The target was a surface-anchored protein from Streptomyces.

Target sequence: MRTRNRLLTVAGLAAATLATAGLNSSAFAATTLSSGHVDVLDADWDGSALSLHAHDEENDTEYDPADLTLAVPTAAKVTNPGYTFLGSGSQVWLLPDTEAEATAAGVLFPGVSTEHLTTGVFANNNVTFTLVSATRNGASTEDFSVYAGSGSRWFDSDTATGSFKSRTFAVATHNHANWAFEEAGTYQLTFRVSGTVGGVAKTATGTYTVVVSS

Starting minibinder sequence: QVRSAFNTNYSPAESERIVRRAIRRYHKARAEGASPEKIAVDRQVGIDKIERRNLTDEQRQRLREALAQ

Predicted complex (target, then binder):
């Protein structure tokens, strides 16, 4: 008997609290993560729908992005490695692509995960993540990028002509790159995940709040 | 290949951590009364990881037992 379905727990109806008049009771629900392994982009499939979550690997906890704040502390500031897409400032805030570097700095180790997706479901056994938009302090920003250790970009918030907005990942994989911020502020990063199941397009979006401290 | 931390480079110990997360997800879905369809997806993810990841035979045996609980 599935009476535990009461787990609908109405509580989940934080949506109700969120929806009412711009009620900010969501402030209670906000969790802040500042260190440890977090799969920031965590694609999920329930047999019929895609969704985007974040998964805190340290505590094995899944978050709706709307309930999560990612903190990038002053300790994340490093000498600018000099890639042109990181701008001309002497420093950037960096969440590193290796766990050892992130742990040593006391910052998040960020991931892109398709570990919850299995083969044989999505066409070509892959999904595509798209950076739909990036804002800083409420305005469109070009100050966010994600890049591999070789300097190859995965995502770039620069609004020029669509370059580095989408990247395709195989299902059942776990992927890390550097996440870089050129300025302090509160970012809203909107991503979409998409794929095809049985000829039908499936998509989901999530908006991630990242607070970068000066 | 981009030098990301793909599953192809995971040690047996790292692989076991990944598989145990999949097993916990399956058991959590059952405990929370998720739909039968979601429970089946999560179980299959666990099975596939146990059989395909870089694990020792001893690790696979323990992980199969953990999934079955």
């Amino acid at each position: 008997m599935r009476t535990r379905n009461r787990l609908l727990t109405v509580a989940g109806l934080a949506a109700a609290t969120l929806a009412t008049a711009g009620l900010n009771s969501s402030a209670f629900a906000a969790t802040t993560l500042s260190s440890g392994h977090v799969d920031v982009l965590d694609a999920d499939w329930d047999g019929s729908a895609l969704s985007l979550h974040a998964h805190d690997e340290e505590n094995d906890t899944e978050y709706d992005p709307a309930d999560l704040t990612l903190a990038v502390p002053t300790a994340a500031k490093v000498t600018n490695p000099g890639y042109t897409f990181l701008g001309s400032g002497s420093q950037v805030w960096l969440l590193p692509d290796t766990e050892a570097e992130a742990t040593a700095a006391g910052v998040l180790f960020p991931g892109v995960s398709t570990e919850h997706l299995t083969t044989g479901v999505f066409a070509n056994n892959n999904v595509t993540f798209t950076l739909v938009s990036a804002t800083r302090n409420g305005a469109s920003t070009e100050d966010f990028s994600v890049y591999a250790g070789s300097g190859s970009r995965w995502f770039d918030s620069d609004t020029a002509t669509g370059s580095f907005k989408s990247r395709t990942f195989a299902v059942a994989t776990h992927n890390h790159a550097n996440w870089a911020f050129e300025e302090a502020g509160t970012y809203q990063l909107t991503f979409r995940v998409s794929g095809t199941v049985g000829g039908v397009a499936k998509t989901a979006t999530g908006t991630y709040t990242v607070v970068v401290s000066s | 290949q981009v030098r990301s931390a793909f599953n192809t480079n995971y040690s047996p110990a790292e692989s076991e951590r990944i598989v145990r997360r999949a097993i916990r997800r399956y058991h959590k879905a059952r405990a929370e009364g998720a739909s039968p369809e979601k429970i089946a997806v999560d179980r299959q993810v666990g099975i596939d990881k146990i059989e395909r990841r870089n694990l020792t035979d001893e690790q696979r045996q323990r992980l199969r037992e953990a999934l079955a609980q």

All structures and effects described here were computed, so each outcome reflects a prediction and not an assay.

The first candidate combined two replacements in the binder, Arg24Val and Lys38Tyr, and in the prediction it looked like a large step backward. In the starting design, Arg24 on helix 1 formed a salt bridge with target Asp60, and Lys38 on helix 2 rested against target Asp46. The candidate could not be placed reliably on the target. Removing positive charge from beside these acidic residues was a plausible cause, although the two replacements could not be judged separately.

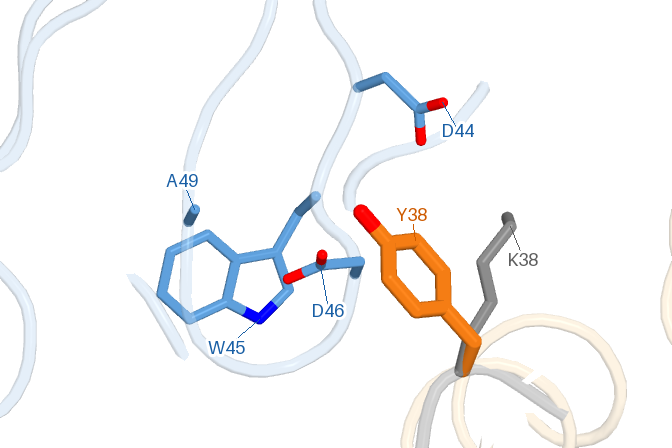
Lys38Tyr, overlaid on the earlier pose near target Asp44, Trp45 and Asp46, with the old side chain in gray, the new one in orange and target residues in blue. In every panel, a dashed line is a polar contact in that particular model; the text goes by what most predictions agree on, which may be fewer bonds.

With Lys38Arg alone, the predicted interaction with the target benefited. The binder shifted, and Arg38 kept the contact with target Asp46 while adding a salt bridge to Asp44 and a hydrogen bond to the backbone of Trp45. Arginine preserves the charge of lysine but offers more hydrogen-bond donors, which probably suited this acidic stretch. The candidate became the parent sequence, the best design so far and the basis for further replacements.

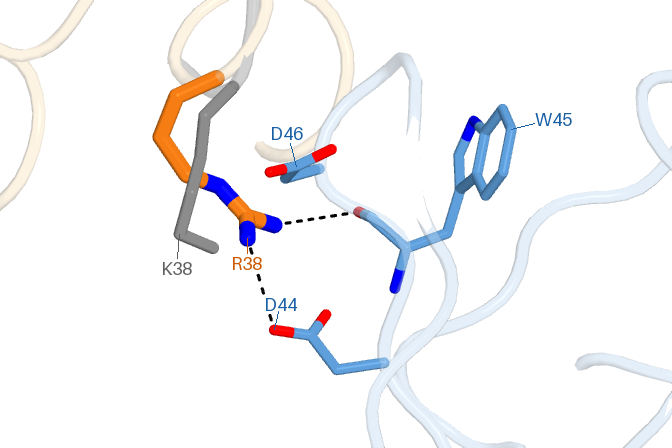
Lys38Arg beside target Asp44, Trp45 and Asp46.

Relative to the parent sequence, Gln44Arg made the modelled interaction far weaker. Binder Gln44, on helix 2, had only grazed target Thr118, and the arginine variant had no dependable placement. So slight a contact did not explain the loss, but added positive charge was evidently not favored everywhere.

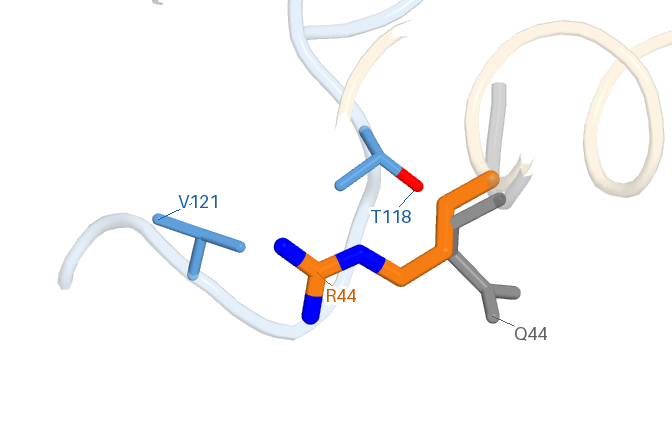
Gln44Arg near target Thr118 and Val121.

The Ala5Pro candidate was predicted to perform worse than the parent sequence. Ala5, in the binder's N-terminal loop, had lain against target Trp154 and shared a backbone hydrogen bond with His176. Proline, which restricts the backbone and lacks an amide hydrogen, lay against target His174 and Asn175 instead. Binder Tyr10 lost its contact with His174, while Arg38 gained a backbone hydrogen bond with target Asp46. The rearranged loop may have fitted less well in this parent.

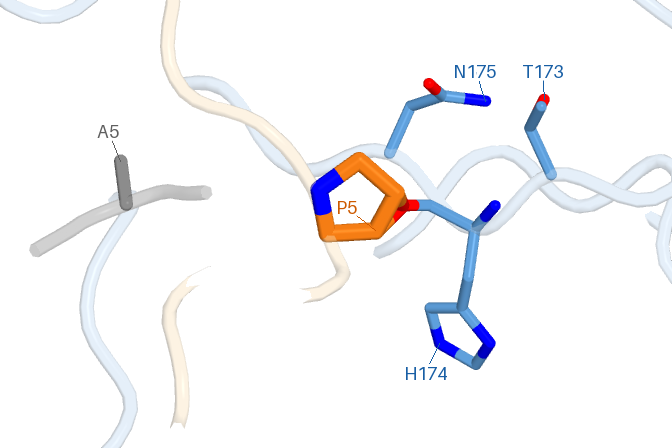
Ala5Pro near target Thr173, His174 and Asn175, with the old binder overlaid on the new pose.

When Glu37Leu and Arg38Phe were applied together, computed binding weakened sharply. Binder Glu37 had made only marginal contact with target Asp46, whereas Arg38 had engaged Asp44, Trp45 and Asp46. No trustworthy complex emerged with the two hydrophobic residues on helix 2. Phenylalanine could reproduce neither the salt bridge nor the side-chain hydrogen bond of arginine, but the leucine could also have contributed.

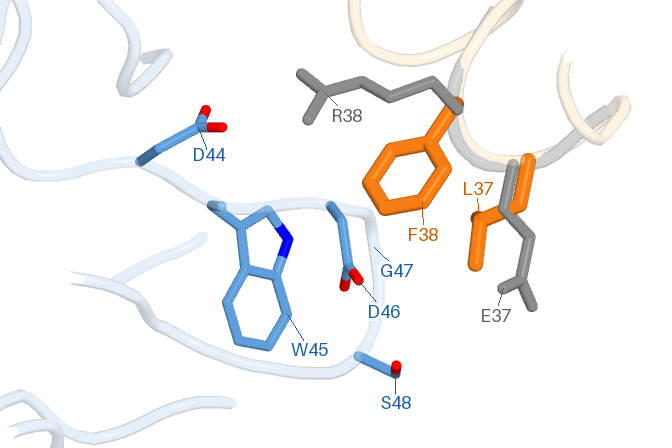
Glu37Leu and Arg38Phe, overlaid on the earlier pose along target Asp44 to Ser48.

In the Ala5Leu variant, the predicted interaction was essentially preserved. The binder moved, and Leu5 merely brushed target Thr173 in place of the alanine's contacts with Trp154 and His176. Binder Tyr10 and Lys49 also ceased to lie against target His174 and Glu115, respectively. The loop contacts thus appeared dispensable, and their loss alone could not explain the earlier proline result. The parent sequence was retained.

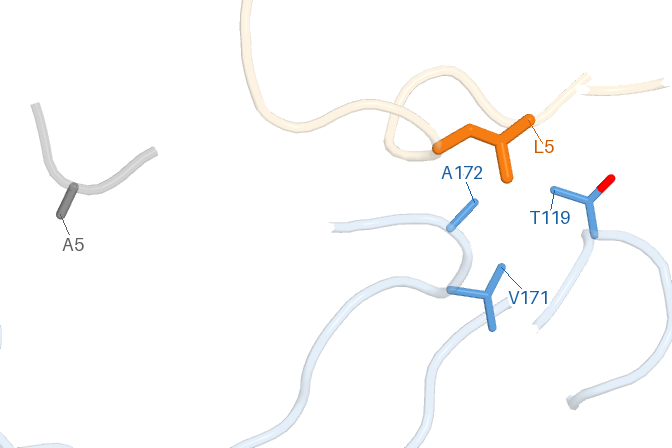
Ala5Leu near target Thr119, Val171 and Ala172, with the old binder overlaid on the new pose.

The Arg53Ala mutant looked like a step backward in the model. Arg53, in the loop after helix 2, had formed a salt bridge with target Glu115 and a hydrogen bond to the backbone of Ala172. Alanine made no lasting contact. As the binder shifted, Lys49 lost its hydrogen bond to the backbone of target Glu115, and Tyr10 left target His174. The long, charged side chain therefore seemed to help hold this end of the interface in position.

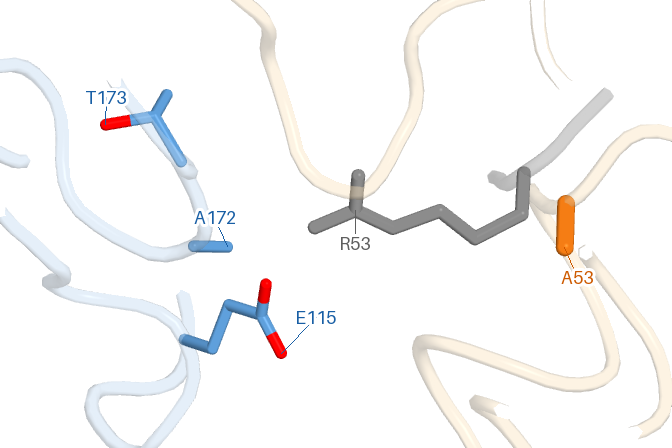
Arg53Ala beside target Glu115, Ala172 and Thr173.

The computed interaction between the target and the Asn7Gln, Lys28Arg double variant benefited. In the N-terminal loop, Gln7 gave up the asparagine's faint contact with target His174. On helix 1, Arg28 just reached target Asp60, whereas the lysine had made no stable contact. The binder repositioned, and Arg38 gained a backbone hydrogen bond with target Asp46, although Tyr10 lost its contact with His174 and Arg21 lost its close contact and backbone hydrogen bond with Glu57. These mixed changes did not clearly explain the gain, and neither replacement was tested alone. Both entered the parent sequence.

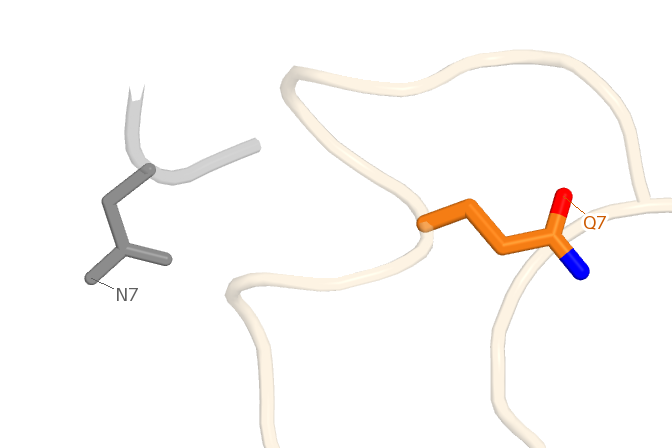
Asn7Gln, with the old binder overlaid on the new pose and no target residue near enough to be drawn.

Relative to the new parent sequence, Arg53Asp made predicted binding much weaker. The salt bridge to target Glu115 disappeared, and aspartate found no steady partner. The binder shifted, and Lys49 again lost its hydrogen bond to the Glu115 backbone. The penalty exceeded that of alanine, consistent with charge repulsion adding to the missing salt bridge, though the two were tested in different parents.

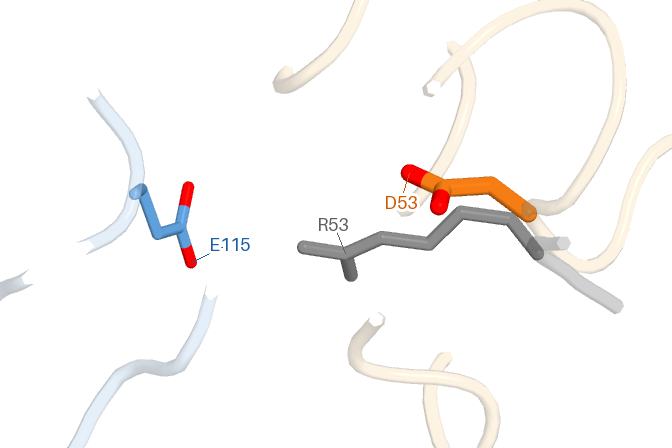
Arg53Asp beside target Glu115.

Against the target, the Arg52Thr candidate was predicted to perform better than the parent sequence. Arg52, on helix 2, had formed a hydrogen bond with target Thr119, while the shorter threonine made no persistent contact. The contacts did not account for the improvement, but they suggested that this arginine, unlike its neighbor Arg53, was expendable. Thr52 was carried forward.

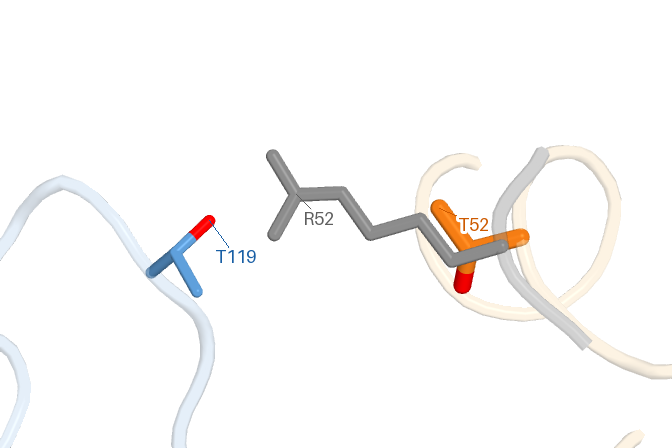
Arg52Thr near target Thr119.

When Ala5Pro and Asp48Glu were introduced together, modelled binding strengthened. Ala5 had no steady contact in this parent, and Pro5 lightly touched target Ala170 and Thr173 in a shifted complex. On helix 2, Asp48 had formed a hydrogen bond with target Thr118. Glu48, longer by one methylene group, lay against Thr118 and Thr119 and formed hydrogen bonds with the side chain and backbone of Thr119. Its reach offered an attractive explanation, particularly as proline alone had been unfavorable earlier, but the parent had changed and glutamate was never tested by itself. Both replacements were kept.

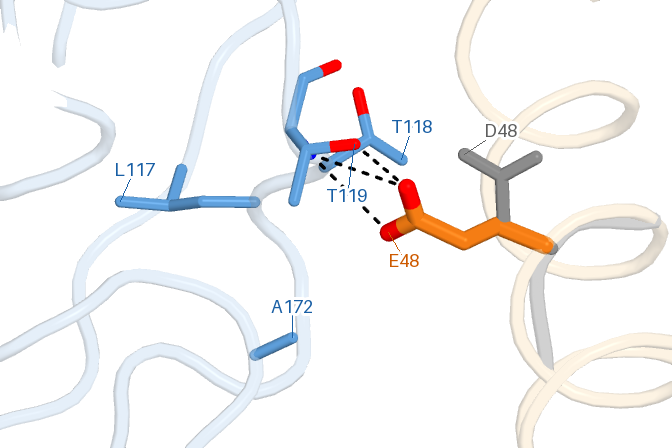
Asp48Glu beside target Leu117, Thr118, Thr119 and Ala172.

In the Tyr10Arg variant, the predicted interaction was greatly weakened. Tyr10, in the binder's N-terminal loop, had only skimmed target Glu115 and His174, yet the variant could not be positioned with any certainty. Those light contacts did not explain the effect. The aromatic ring may have supported the binder's own structure, or another positive charge may have been unwelcome near the residues already engaging Glu115.

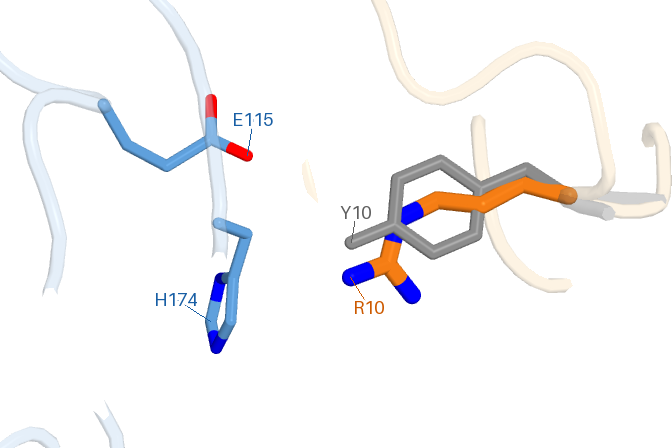
Tyr10Arg, overlaid on the earlier pose near target Glu115 and His174.

The Arg38Glu mutant looked like a step backward in the prediction. It lost the salt bridge to target Asp44 and the hydrogen bond to the Trp45 backbone. Glu38 formed a backbone hydrogen bond with target Asp46 but also brought a like charge close to it. In the shifted complex, Glu38 paired with target Arg2 and Arg6, and binder Glu32 also paired with Arg6, while binder Arg25 came unfavorably near Arg2. The new salt bridges to the target's N-terminal segment apparently did not compensate for the mismatch at the acidic patch.

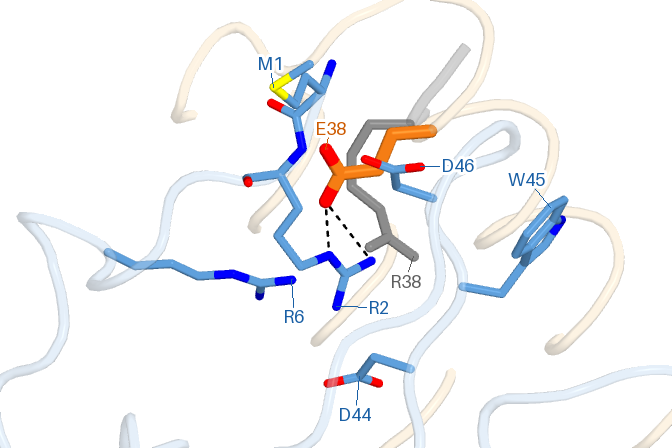
Arg38Glu among target Arg2, Arg6, Asp44, Trp45 and Asp46.

The modelled interaction between the target and the Lys49Glu variant suffered severely. Lys49, on helix 2, had held target Glu115 through a salt bridge and a hydrogen bond to its backbone, and the variant yielded no reliable binding arrangement. Glutamate could supply neither interaction and would be expected to repel Glu115.

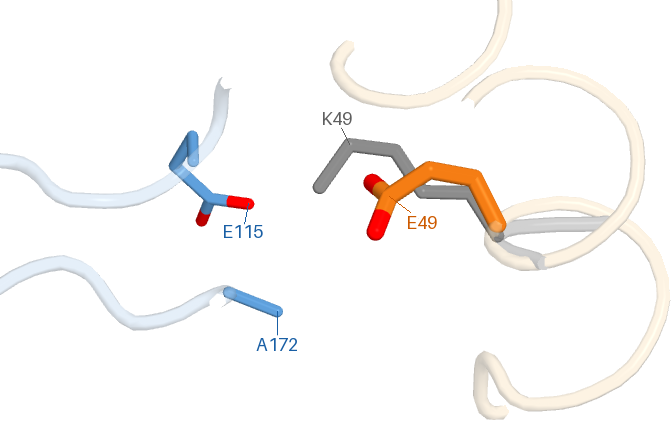
Lys49Glu, overlaid on the earlier pose near target Glu115 and Ala172.

Relative to the parent sequence, Arg3Pro left predicted binding neither appreciably stronger nor weaker. Neither residue at this position in the binder's N-terminal loop maintained contact with the target, which probably explained why the loss of charge and flexibility was tolerated. The replacement was not adopted.

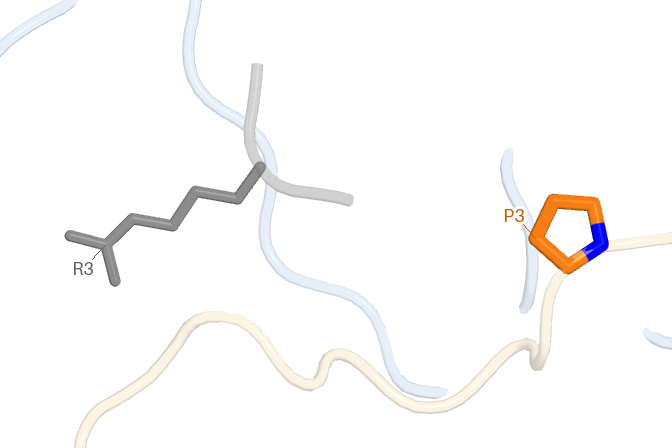
Arg3Pro, with the old binder overlaid on the new pose and no target residue within drawing range.

The Val41Lys candidate was predicted to perform far worse than the parent sequence. Val41, on helix 2, had nestled against target Trp45 and Asp46, and with lysine the placement of the binder became uncertain. Despite the nearby acidic residue, this position seemed to call for a compact hydrophobic side chain that could sit against the tryptophan.

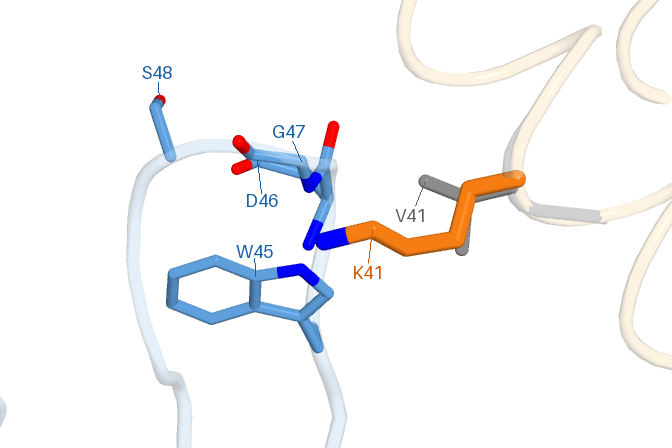
Val41Lys, overlaid on the earlier pose near target Trp45, Asp46, Gly47 and Ser48.

When Lys49Asn was applied, computed binding weakened markedly. The short, neutral asparagine scarcely reached target Glu115, losing the lysine's salt bridge and backbone hydrogen bond. The binder shifted so that Val45 met target His116, while Arg38 lost its hydrogen bond to the backbone of target Trp45. Together with Lys49Glu, this suggested that avoiding repulsion was insufficient and that the length and positive charge of lysine mattered.

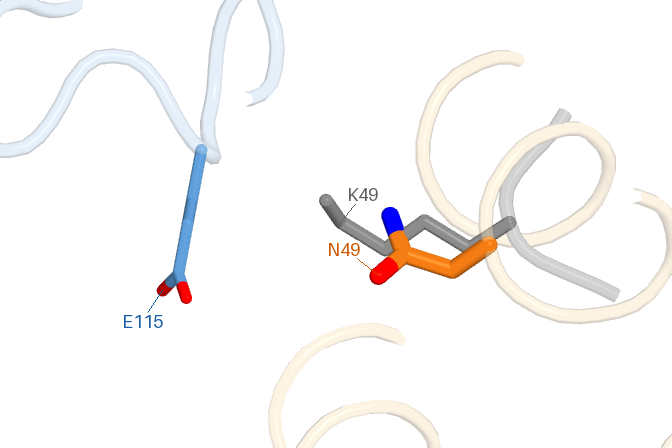
Lys49Asn beside target Glu115.

In the Glu37Leu variant, the predicted interaction was greatly weakened. Leucine lay against target Gly47 just as glutamate had. Elsewhere, binder Arg21 moved its close contact from target Asp60 to Glu57, Glu48 gained a hydrogen bond to Thr118, Lys49 settled against Glu115, and Arg38 lost its hydrogen bond to the Trp45 backbone. These changes did not readily explain so large a loss. The result did suggest that leucine could have contributed to the earlier outcome of Glu37Leu with Arg38Phe.

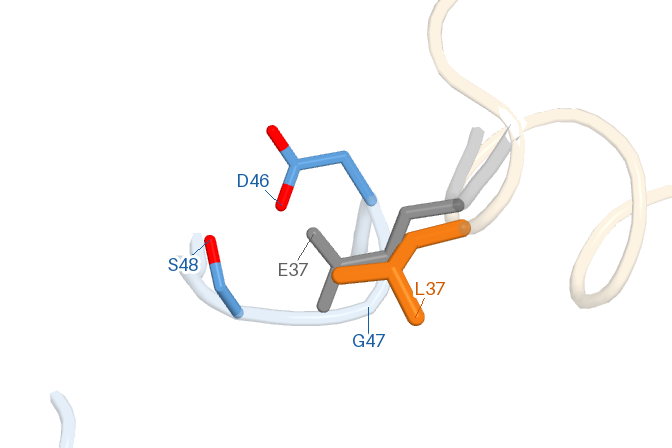
Glu37Leu beside target Asp46, Gly47 and Ser48.

The best design overall carried Ala5Pro, Asn7Gln, Lys28Arg, Lys38Arg, Asp48Glu and Arg52Thr. It was predicted to bind far better than the starting design, and its interface was modelled with confidence.

Final sequence: QVRSPFQTNYSPAESERIVRRAIRRYHRARAEGASPERIAVDRQVGIEKIETRNLTDEQRQRLREALAQ

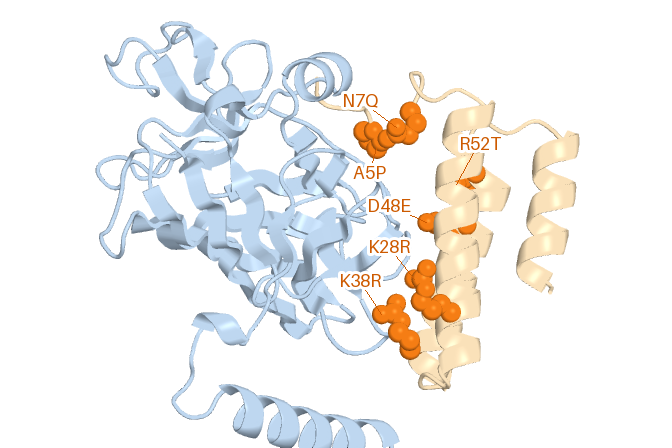
The final complex, with the target in pale blue, the binder in pale orange and side chains that differ from the start as orange spheres.

Overall, the predictions favored long, positively charged binder side chains aimed at specific acidic residues of the target. On helix 1, Arg21 paired with target Glu57, Arg24 with Asp60, and Arg25 with Asp44 and Glu62 while also engaging His116, although none of these was tested individually. Arginine was preferred at binder position 38, where it reached target Asp44 and the Trp45 backbone, and Lys49 and Arg53 together held target Glu115. Between these charged groups, the favored design placed compact hydrophobic residues, Val41 against target Trp45 and Val45 against Thr118, and a hydrogen-bonding Glu48 at target Thr119.

The predictions disfavored acidic residues at binder positions 38, 49 and 53, and short neutral ones at 49 and 53. They also disfavored adding positive charge at 10, 41 or 44 and replacing Glu37 with leucine, so even lightly contacting positions could be sensitive. Position 3 tolerated proline, position 5 varied with the residue and its context, and threonine was preferred to arginine at 52.